# Side-chain swaps in a minibinder against a phage PVL protein

The target is a phage PVL protein from Bacillota.

Target sequence: MAKIKHKVEMTLPELIEWAWKNEVSDKAFYSNLDGGSVYFDKIQNLSIEHEIAINETFTVEIEKEIDEDTVLPMFIEIFTGVDDEIFIDYHENENIKEVLEINSSRAKTKTFNLINNDGTMTLIWKDGAMVE

Starting binder sequence: MDKEIEAIIEKIIEAIMNGLKEDESLIFEGKLENGKPIYAILSKDPEKLKEYFEELFEEIEKKKQ

The predicted pose of the binder on its target:
Amino acid sequence: MAKIKHKVEMTLPELIEWAWKNEVSDKAFYSNLDGGSVYFDKIQNLSIEHEIAINETFTVEIEKEIDEDTVLPMFIEIFTGVDDEIFIDYHENENIKEVLEINSSRAKTKTFNLINNDGTMTLIWKDGAMVE
Amino acid sequence: MDKEIEAIIEKIIEAIMNGLKEDESLIFEGKLENGKPIYAILSKDPEKLKEYFEELFEEIEKKKQ
């Protein structure tokens, strides 16, 4: 099962609900607007420093497990033809399973790489399986 | 990943980040250092991608005859 990291912006209520549900401990989060900070201690108690406006957000990096059915925003497919010619495709708002179903029978898919928001890539599928 | 393949992918990502239109398709064709051809197409329409690659496969087969 491949895992990717992505950043999510949360309001304070969303952050609290997520943090307690995911057993976040001994970790601080800082407002995206030089405002308050939020700390979850080792027993998951919450403390807040400074005022936090209703629309302030916190950037949280979360891991997400993905599979061939997961819809991905942008990814690259590399496949070979019958004489190992290299072909490169771009796919948007699709899952890997759909791409594999529409590929030509003459193509052999080698890799799928997720395109991250900063333009880097993460290998997510190789030679028939999601990466581990 | 081969360095030549990575360079082409970087061009593809740059094109995407600069704004590929919904009905726009871009085609890149090149060769690796060993002379092997490399083909890339950018399109937001998966049916156009399939049609392009099928035509390309047929063209490649004809050149080998």
């Amino acid at each position: 099962m491949a895992k990717i990291k992505h950043k999510v912006e949360m309001t304070l209520p969303e952050l609290i609900e997520w943090a307690w549900k995911n057993e976040v401990s001994d970790k601080a989060f800082y407002s995206n607007l030089d405002g308050g900070s939020v700390y979850f201690d080792k027993i998951q108690n919450l403390s807040i420093e400074h005022e936090i406006a209703i629309n302030e957000t916190f950037t949280v990096e979360i891991e997400k497990e993905i599979d061939e059915d997961t819809v991905l925003p942008m990814f690259i497919e590399i496949f070979t033809g019958v004489d190992d010619e290299i072909f490169i495709d771009y796919h948007e708002n699709e899952n890997i399973k759909e791409v594999l179903e529409i590929n030509s029978s003459r193509a052999k898919t080698k890799t799928f790489n997720l395109i991250n928001n900063d333009g880097t890539m993460t290998l997510i599928w190789k030679d028939g399986a999601m990466v581990e | 990943m081969d360095k030549e393949i990575e360079a082409i992918i970087e061009k593809i990502i740059e094109a995407i980040m600069n704004g590929l239109k919904e009905d726009e398709s871009l085609i890149f064709e090149g060769k690796l250092e060993n002379g092997k051809p490399i083909y890339a197409i950018l399109s937001k329409d998966p049916e156009k991608l399939k049609e392009y690659f099928e035509e390309l496969f047929e063209e490649i087969e004809k050149k080998k005859q």

All structures and effects on binding here are computed, so they are plausible estimates rather than measurements.

## The second strand and its flanking helices

Binder Ala40, on the second strand, rests against target Ile88, while Glu61, on the second helix, forms a salt bridge with target Arg106. Is Ala40Ser+Glu61Ile a gain or a loss for binding, in your view?

Result: Seemingly a large loss, with no reliable binding pose predicted. A polar serine may suit the hydrophobic Ile88 poorly, but either swap could be responsible. The starting design remains the parent, the best design so far, on which the next variant is built.

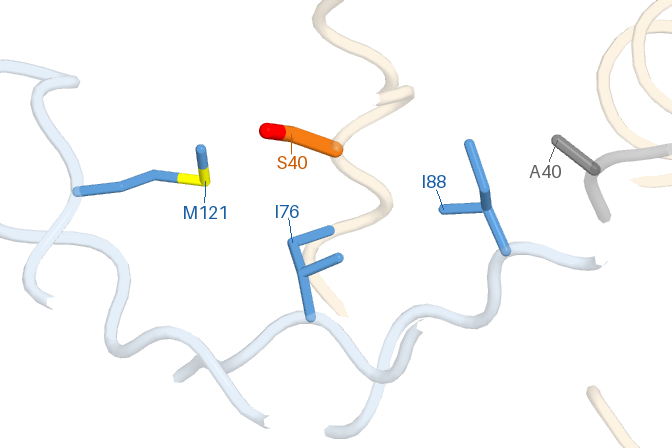
Ala40Ser is overlaid on the parent's pose near target Ile76, Ile88 and Met121, with the old side chain gray, the new one orange and target residues blue. Throughout, dashed lines are the polar contacts of just the one model drawn; the text goes by what most predictions agree on, which may be fewer bonds.

Binder Ile12, on the first helix, also touches target Ile88. Say we engineer Ile12Arg+Glu61Asn, again replacing a partner of target Arg106. Gain, loss, or no real change?

Result: A large predicted loss. The binder cannot be placed with confidence. Burying arginine's charge against isoleucine is a plausible cause, though the asparagine may contribute.

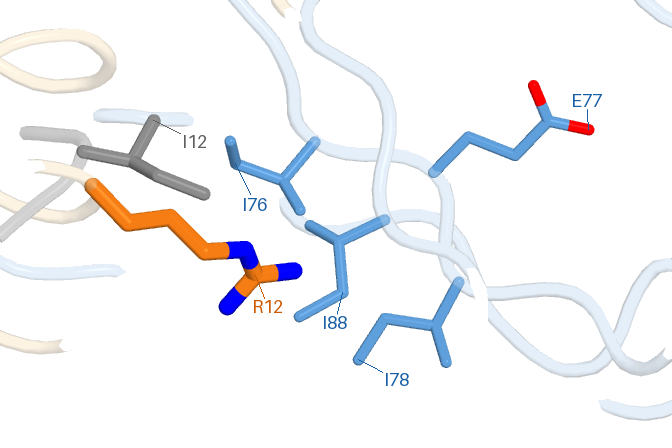
Ile12Arg is overlaid on the parent's pose near target Ile76, Ile78 and Ile88.

Binder Ile9, on the first helix, contacts target Ile88 and Met121, while Glu58, on the second, grazes target Arg106. Would Ile9Glu+Glu58Asp outcompete the parent?

Result: Plausibly not; they are predicted to be evenly matched, and the parent stays. Glu9 keeps only the Met121 contact, Asp58 pairs with Arg106, and binder Lys36 gains a salt bridge to target Asp83. New polar contacts may offset the lost packing.

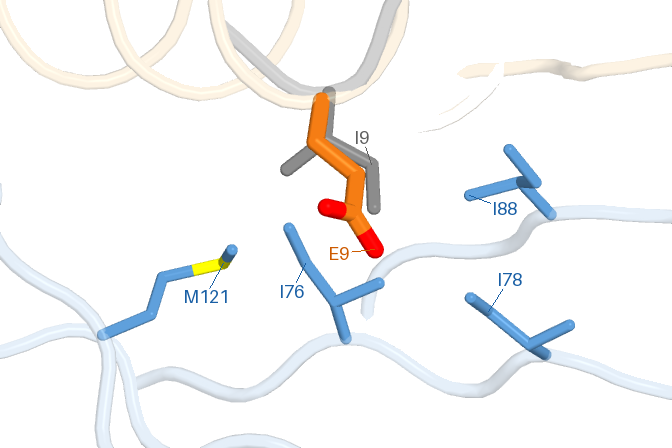
Ile9Glu is shown with target Ile76, Ile78, Ile88 and Met121.

## The strand pairing

Binder Lys36, on the second strand, lies against target Asp84. Can Lys36Ile be regarded as beneficial for engaging the target?

Result: Yes, it is predicted to be beneficial, and this variant becomes the parent. Ile36 meets target Ile86 and binder Tyr39 gains contact with target Glu85, although binder Glu54 loses its salt bridge to target Arg106. Isoleucine is hydrophobic and favors strands, so it may steady this end of the pairing.

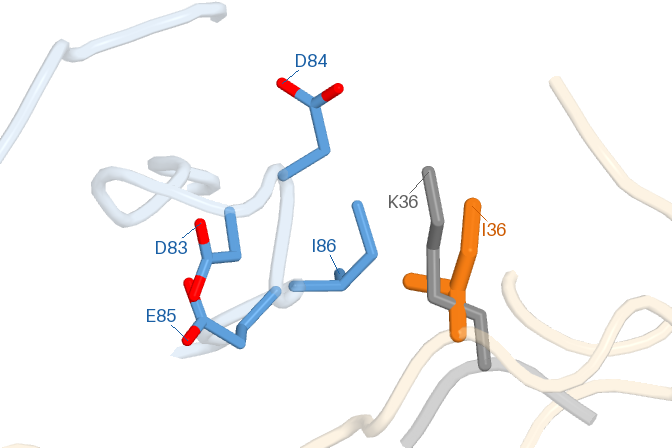
Lys36Ile is shown with target Asp84, Glu85 and Ile86.

Binder Leu32, on the first strand, only brushes target Ile86. Binder Tyr39 lies against target Glu85 and Phe87 and makes backbone hydrogen bonds with Ile86 and Ile88. Would you call Leu32Trp+Tyr39Met a gain or a loss?

Result: Seemingly a heavy loss, with no dependable pose computed. Methionine may be a poor substitute for a ring against Phe87, or tryptophan may crowd the binder's fold.

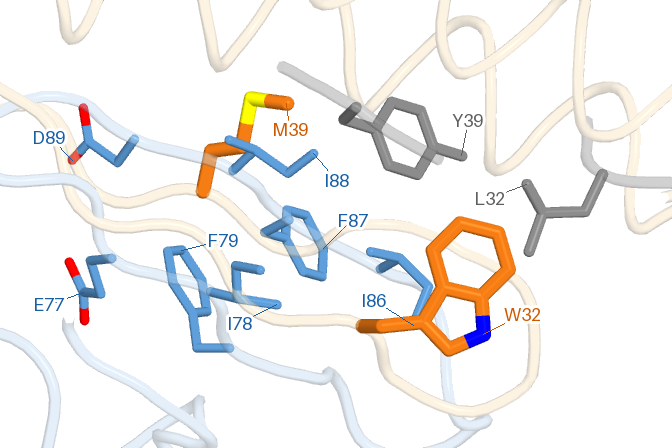
Leu32Trp+Tyr39Met is overlaid on the parent's pose near target Ile86, Phe87 and Ile88.

Binder Ile36 touches target Ile86, and further along the strand Ile41 shares a backbone hydrogen bond with target Ile88. Suppose we introduce Ile36Thr+Ile41Pro. Gain, loss, or no real change?

Result: A large predicted loss, leaving the pose uncertain. Proline has no backbone amide hydrogen to donate and distorts strands, which makes it the likelier cause, though it is not tested alone.

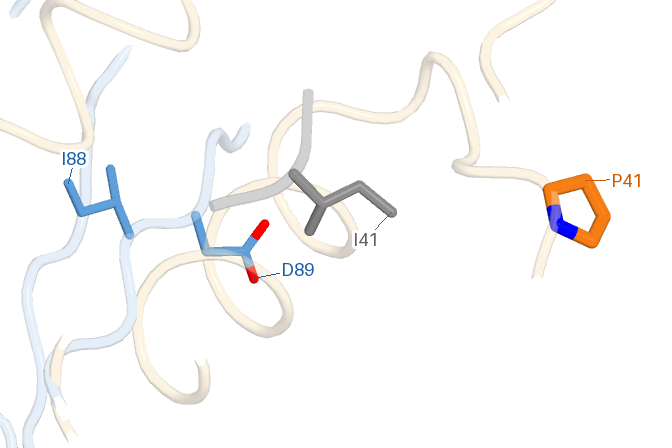
Ile41Pro is overlaid on the parent's pose beside target Ile88 and Asp89.

## The second helix and its neighbors

On the binder's second helix, Phe53 contacts target Phe79, Phe87 and Asp89, and Ile60 also touches target Phe87. Would Phe53Val+Ile60Lys beat the parent to the target?

Result: Plausibly not; the prediction has them about level, so neither swap is kept. Val53 retains only Phe79, and Lys60 lies against target Glu85. Gains elsewhere may compensate, including a backbone hydrogen bond between binder Ile41 and target Tyr90.

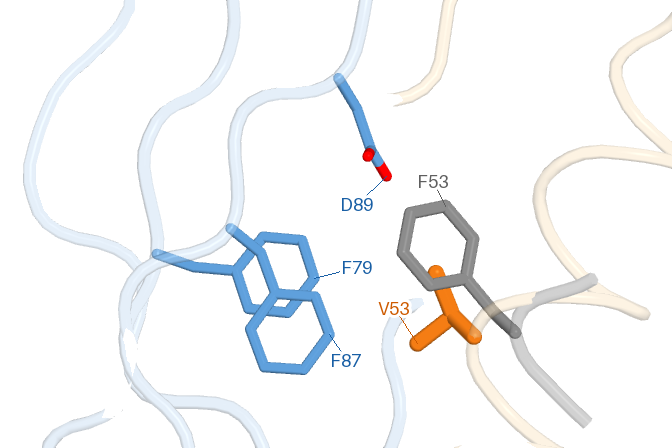
Phe53Val is shown with target Phe79, Phe87 and Asp89.

Binder Ala40 touches target Ile88, while Leu49, on the second helix, hardly reaches target Asp89 and Tyr90. Can Ala40Val+Leu49Arg be considered beneficial?

Result: Yes, predicted binding improves, and both swaps pass into the parent. Val40 keeps the Ile88 contact. Arg49 forms salt bridges with target Asp89 and Glu94, leans on Tyr90, and hydrogen-bonds to His91 and the Tyr90 backbone. A long, positive side chain appears to suit this acidic patch, although the strand-favoring valine may help too.

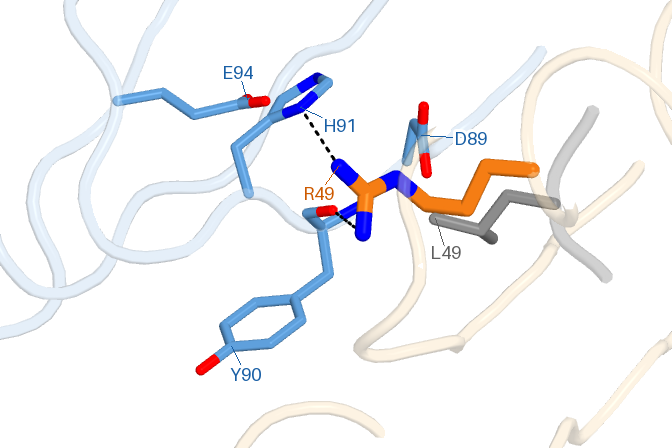
Leu49Arg is shown with target Asp89, Tyr90, His91 and Glu94.

Further along that helix, binder Leu56 contacts target Phe87, and Glu61 now only skims target Arg106. Is Leu56Val+Glu61His a gain or a loss, in your view?

Result: A predicted gain, making this variant the parent. Val56 and His61 touch much what their predecessors did, so local contacts do not explain it. Among other shifts, binder Leu42 meets target Tyr90, binder Phe57 reaches target Ala107, and binder Ile36 moves from target Ile86 to Glu85.

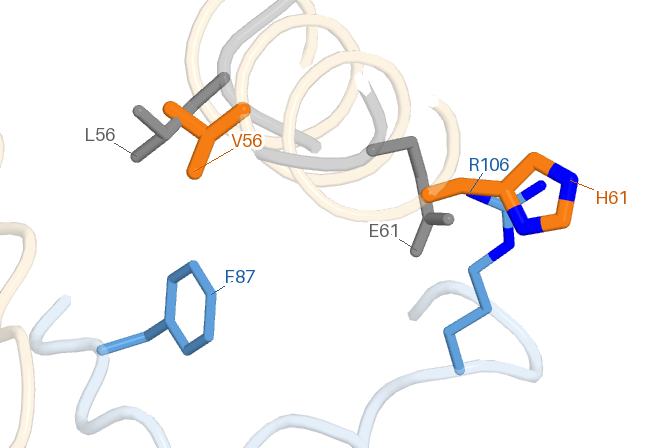
Leu56Val+Glu61His is shown with target Phe87 and Arg106.

## The second strand and the first helix

Binder Tyr39 sits against target Glu85 and Phe87 within the strand pairing, and its neighbor Val40 touches target Ile88. Say we build Tyr39Met+Val40Met. Gain, loss, or no real change?

Result: A large predicted loss, with no trustworthy pose. Both variants carrying Met39 fare badly, suggesting that the tyrosine matters, but a long methionine at 40 might also overfill its space.

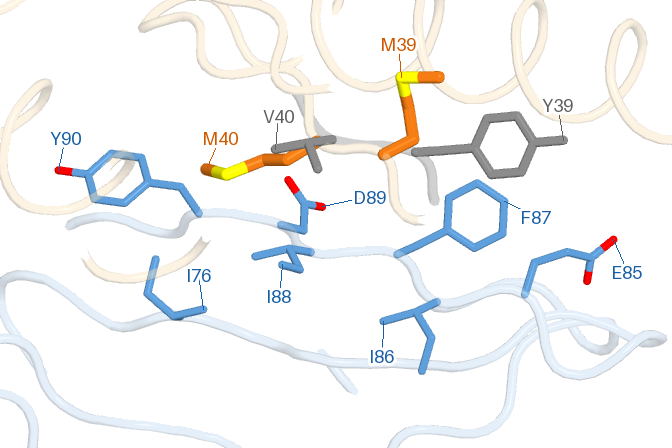
Tyr39Met+Val40Met is shown with target Glu85, Phe87 and Ile88.

Binder Ile36 currently rests on target Glu85. Would Ile36Lys outcompete the parent?

Result: No, it is predicted to lose. Lys36 touches target Asp84 and Ile86 without forming a salt bridge, and binder Glu58 loses its bridge to target Arg106. Despite the nearby acids, positive charge seems less useful here than a branched hydrophobic side chain.

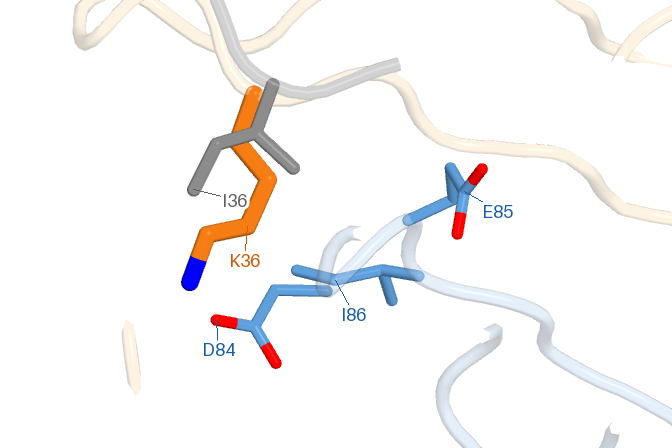
Ile36Lys is shown with target Asp84, Glu85 and Ile86.

Binder Ile16, on the first helix, leans against target Tyr90. Can Ile16Val be regarded as beneficial?

Result: No, it is computed to be inconsequential and is not kept. Val16 still reaches Tyr90, and binder Met1 and Ile9 pick up target Met121 and Ile76, respectively. The site apparently tolerates a slightly smaller hydrophobic residue.

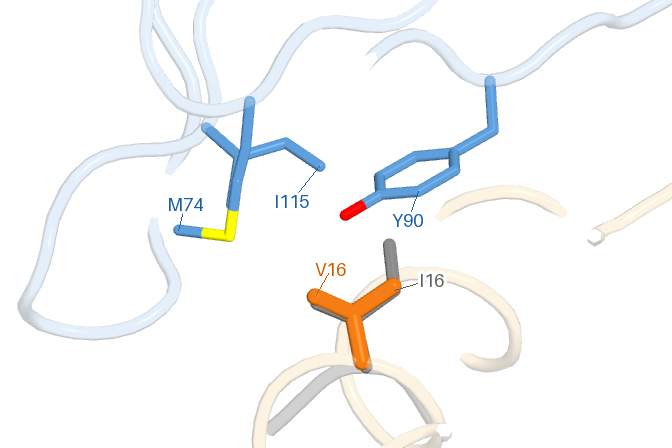
Ile16Val is shown with target Met74, Tyr90 and Ile115.

## The helical faces and their surroundings

Binder Ile12 now only grazes target Ile76 and Ile88, while binder Phe53 contacts target Phe79, Phe87 and Asp89. Would you judge Ile12Val+Phe53Tyr a gain or a loss?

Result: A predicted loss. Val12 just brushes Ile76. Tyr53 keeps the ring's contacts and hydrogen-bonds to the Ile88 backbone, while binder Ile41 loses its own bond to that residue. The hydroxyl may disturb the strand pairing, though the smaller Val12 could also matter.

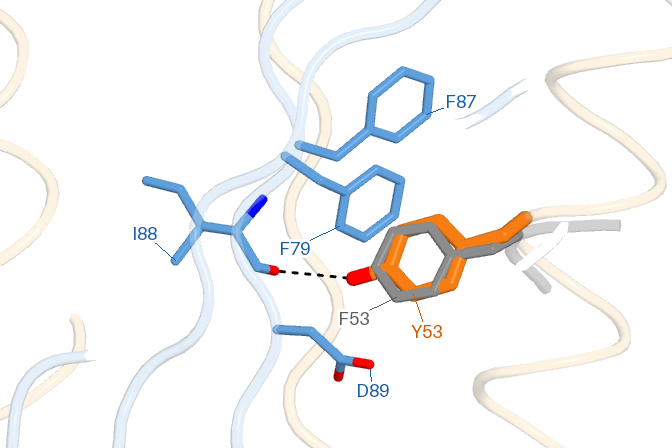
Phe53Tyr is shown with target Phe79, Phe87, Ile88 and Asp89.

Binder Lys44, in a loop, forms a salt bridge with target Glu92, and binder Arg49 engages target Asp89, Tyr90 and His91. Suppose we make Lys44Thr+Arg49Asp. Gain, loss, or no real change?

Result: A large computed loss. Thr44 still touches Glu92 but cannot form the salt bridge, and Asp49 puts a negative charge beside Asp89. Exchanging attraction for repulsion along this acidic stretch probably explains the outcome.

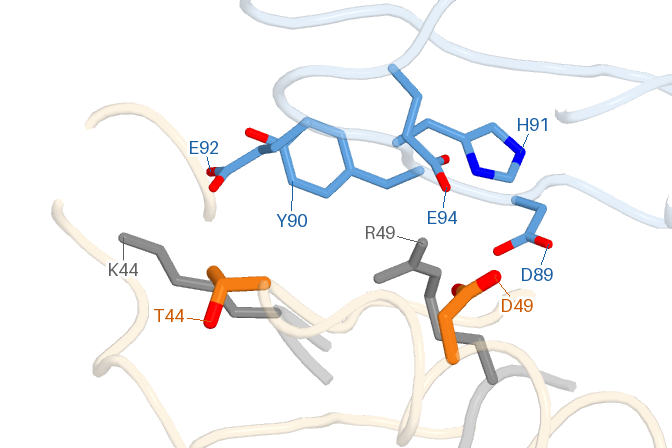
Lys44Thr+Arg49Asp is shown with target Asp89, His91, Glu92 and Glu94.

Binder Leu32 scarcely meets target Ile86. Binder Phe57, on the second helix, nestles among target Phe79, Phe87, Ser104, Arg106 and Ala107. Would Leu32Arg+Phe57Trp outcompete the parent?

Result: No, it is expected to lose. Arg32 stays marginal. Trp57 keeps Phe87 and Arg106 but trades the others for target Gly81 and Val82, and binder Arg49 loses its salt bridge to target Asp89. The larger ring may fit poorly, although an effect of Arg32 cannot be excluded.

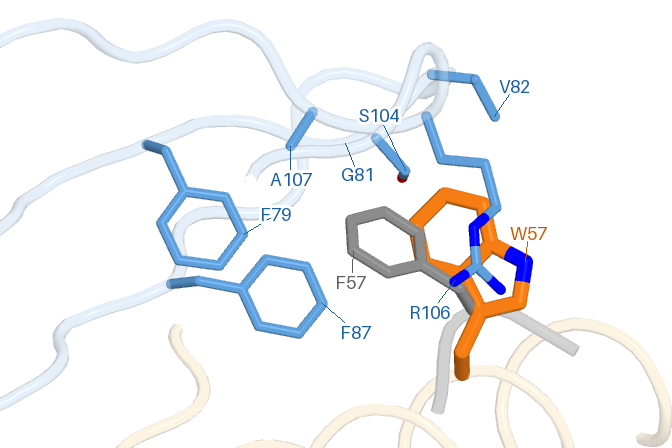
Phe57Trp is shown with target Phe79, Gly81, Val82, Phe87 and Arg106.

Binder Ile8, on the first helix, lightly touches target Ile88, as Pro46, on the second, does target Glu94. Can Ile8Trp+Pro46Arg be counted as beneficial?

Result: No, predicted binding is about the same, and the parent stays. Trp8 finds no lasting target contact, while Arg46 forms a salt bridge with Glu94 and touches target Ile102. Losses may cancel this, including binder Lys44's salt bridge and binder Ile41's backbone bond.

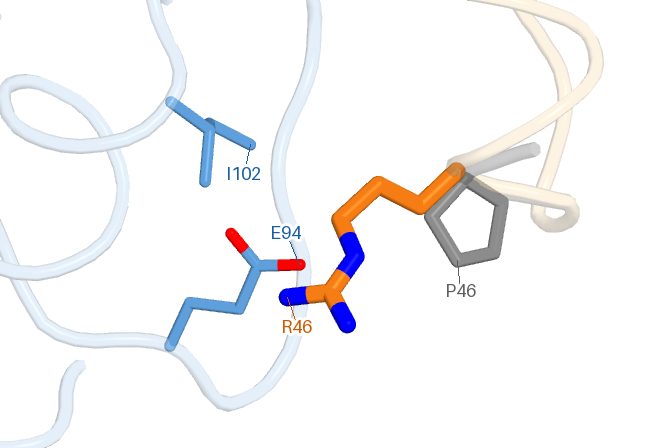
Pro46Arg is shown with target Glu94 and Ile102.

Binder Phe57 spans from target Phe79 and Phe87 to the loop carrying Arg106. Is Phe57Asn a gain or a loss, in your view?

Result: A predicted loss. Asn57 makes only glancing contact with Phe87, and binder Glu58 loses its salt bridge to Arg106. A small polar side chain presumably cannot fill the space that the ring occupies.

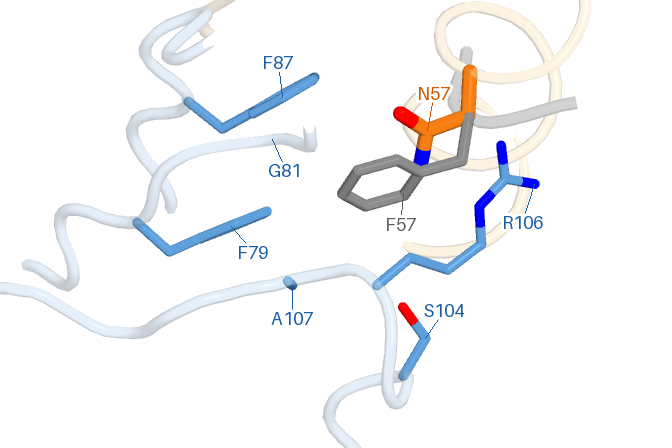
Phe57Asn is shown with target Phe79, Phe87, Ser104, Arg106 and Ala107.

## Along and beside the paired strands

Binder Ile41 bonds through its backbone to target Ile88, and binder Ile60 now touches target Glu85. Say we engineer Ile41Val+Ile60Val. Gain, loss, or no real change?

Result: A modelled loss. Both valines keep those contacts, so the cause is unclear. Binder Ile36, Lys44 and Arg49 each lose some packing against the target, perhaps reflecting a subtle shift in fit.

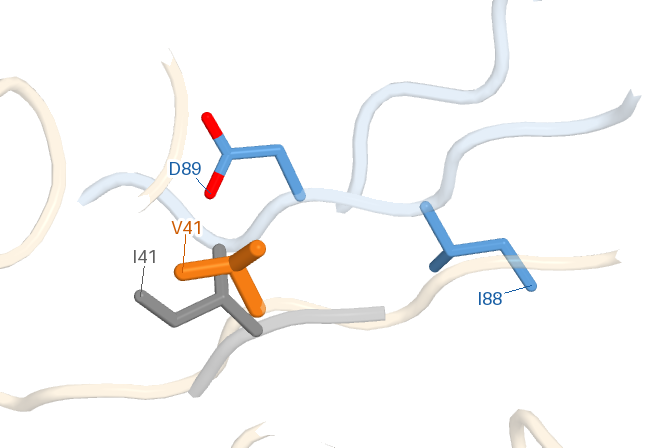
Ile41Val is shown with target Ile88 and Asp89.

Binder Ile16 contacts target Tyr90, and binder Ile36 contacts target Glu85. Would Ile16Val+Ile36Lys outcompete the parent?

Result: No, it is predicted to lose. Val16 keeps Tyr90, while Lys36 shifts to target Asp84 and Ile86. Since Ile16Val alone is neutral and Ile36Lys alone is unfavorable, the lysine is the likely cause.

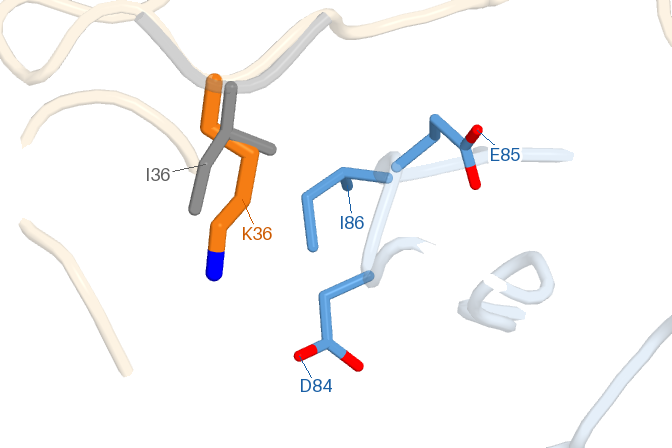
Ile36Lys is shown beside target Asp84, Glu85 and Ile86.

## The whole interface

The best design carries Lys36Ile+Ala40Val+Leu49Arg+Leu56Val+Glu61His. It ranks far above the start in predicted binding, and its interface is modelled with confidence.

Final binder sequence: MDKEIEAIIEKIIEAIMNGLKEDESLIFEGKLENGIPIYVILSKDPEKRKEYFEEVFEEIHKKKQ

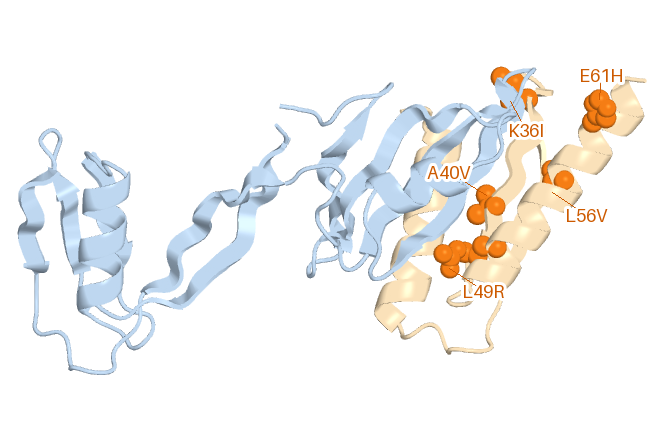
The final complex is shown with the target pale blue, the binder pale orange and the side chains that differ from the start as orange spheres.

The predictions favor a binder strand, residues 36 to 41, whose backbone pairs with target Ile86 and Ile88. Isoleucine is preferred over lysine at binder position 36. On the less direct evidence of combined swaps, the strand does best with tyrosine at 39, a compact hydrophobic residue at 40 and isoleucine at 41.

Beside the strand, the predictions favor phenylalanine at binder position 57, against target Phe79 and Phe87, and positive side chains at 44 and 49, facing target Glu92 and Asp89. Binder Phe53 and Val56 add to the aromatic patch. On the first helix, binder Ile5, Ile9, Ile13 and Ile16 cover a largely hydrophobic surface, with some latitude at 9 and 16.

The predictions disfavor asparagine at binder position 57. From combined swaps, they also argue against proline in the pairing strand, serine at 40, methionine at 39 or 40, arginine at 12, an acid at 49, tyrosine at 53 and tryptophan at 57.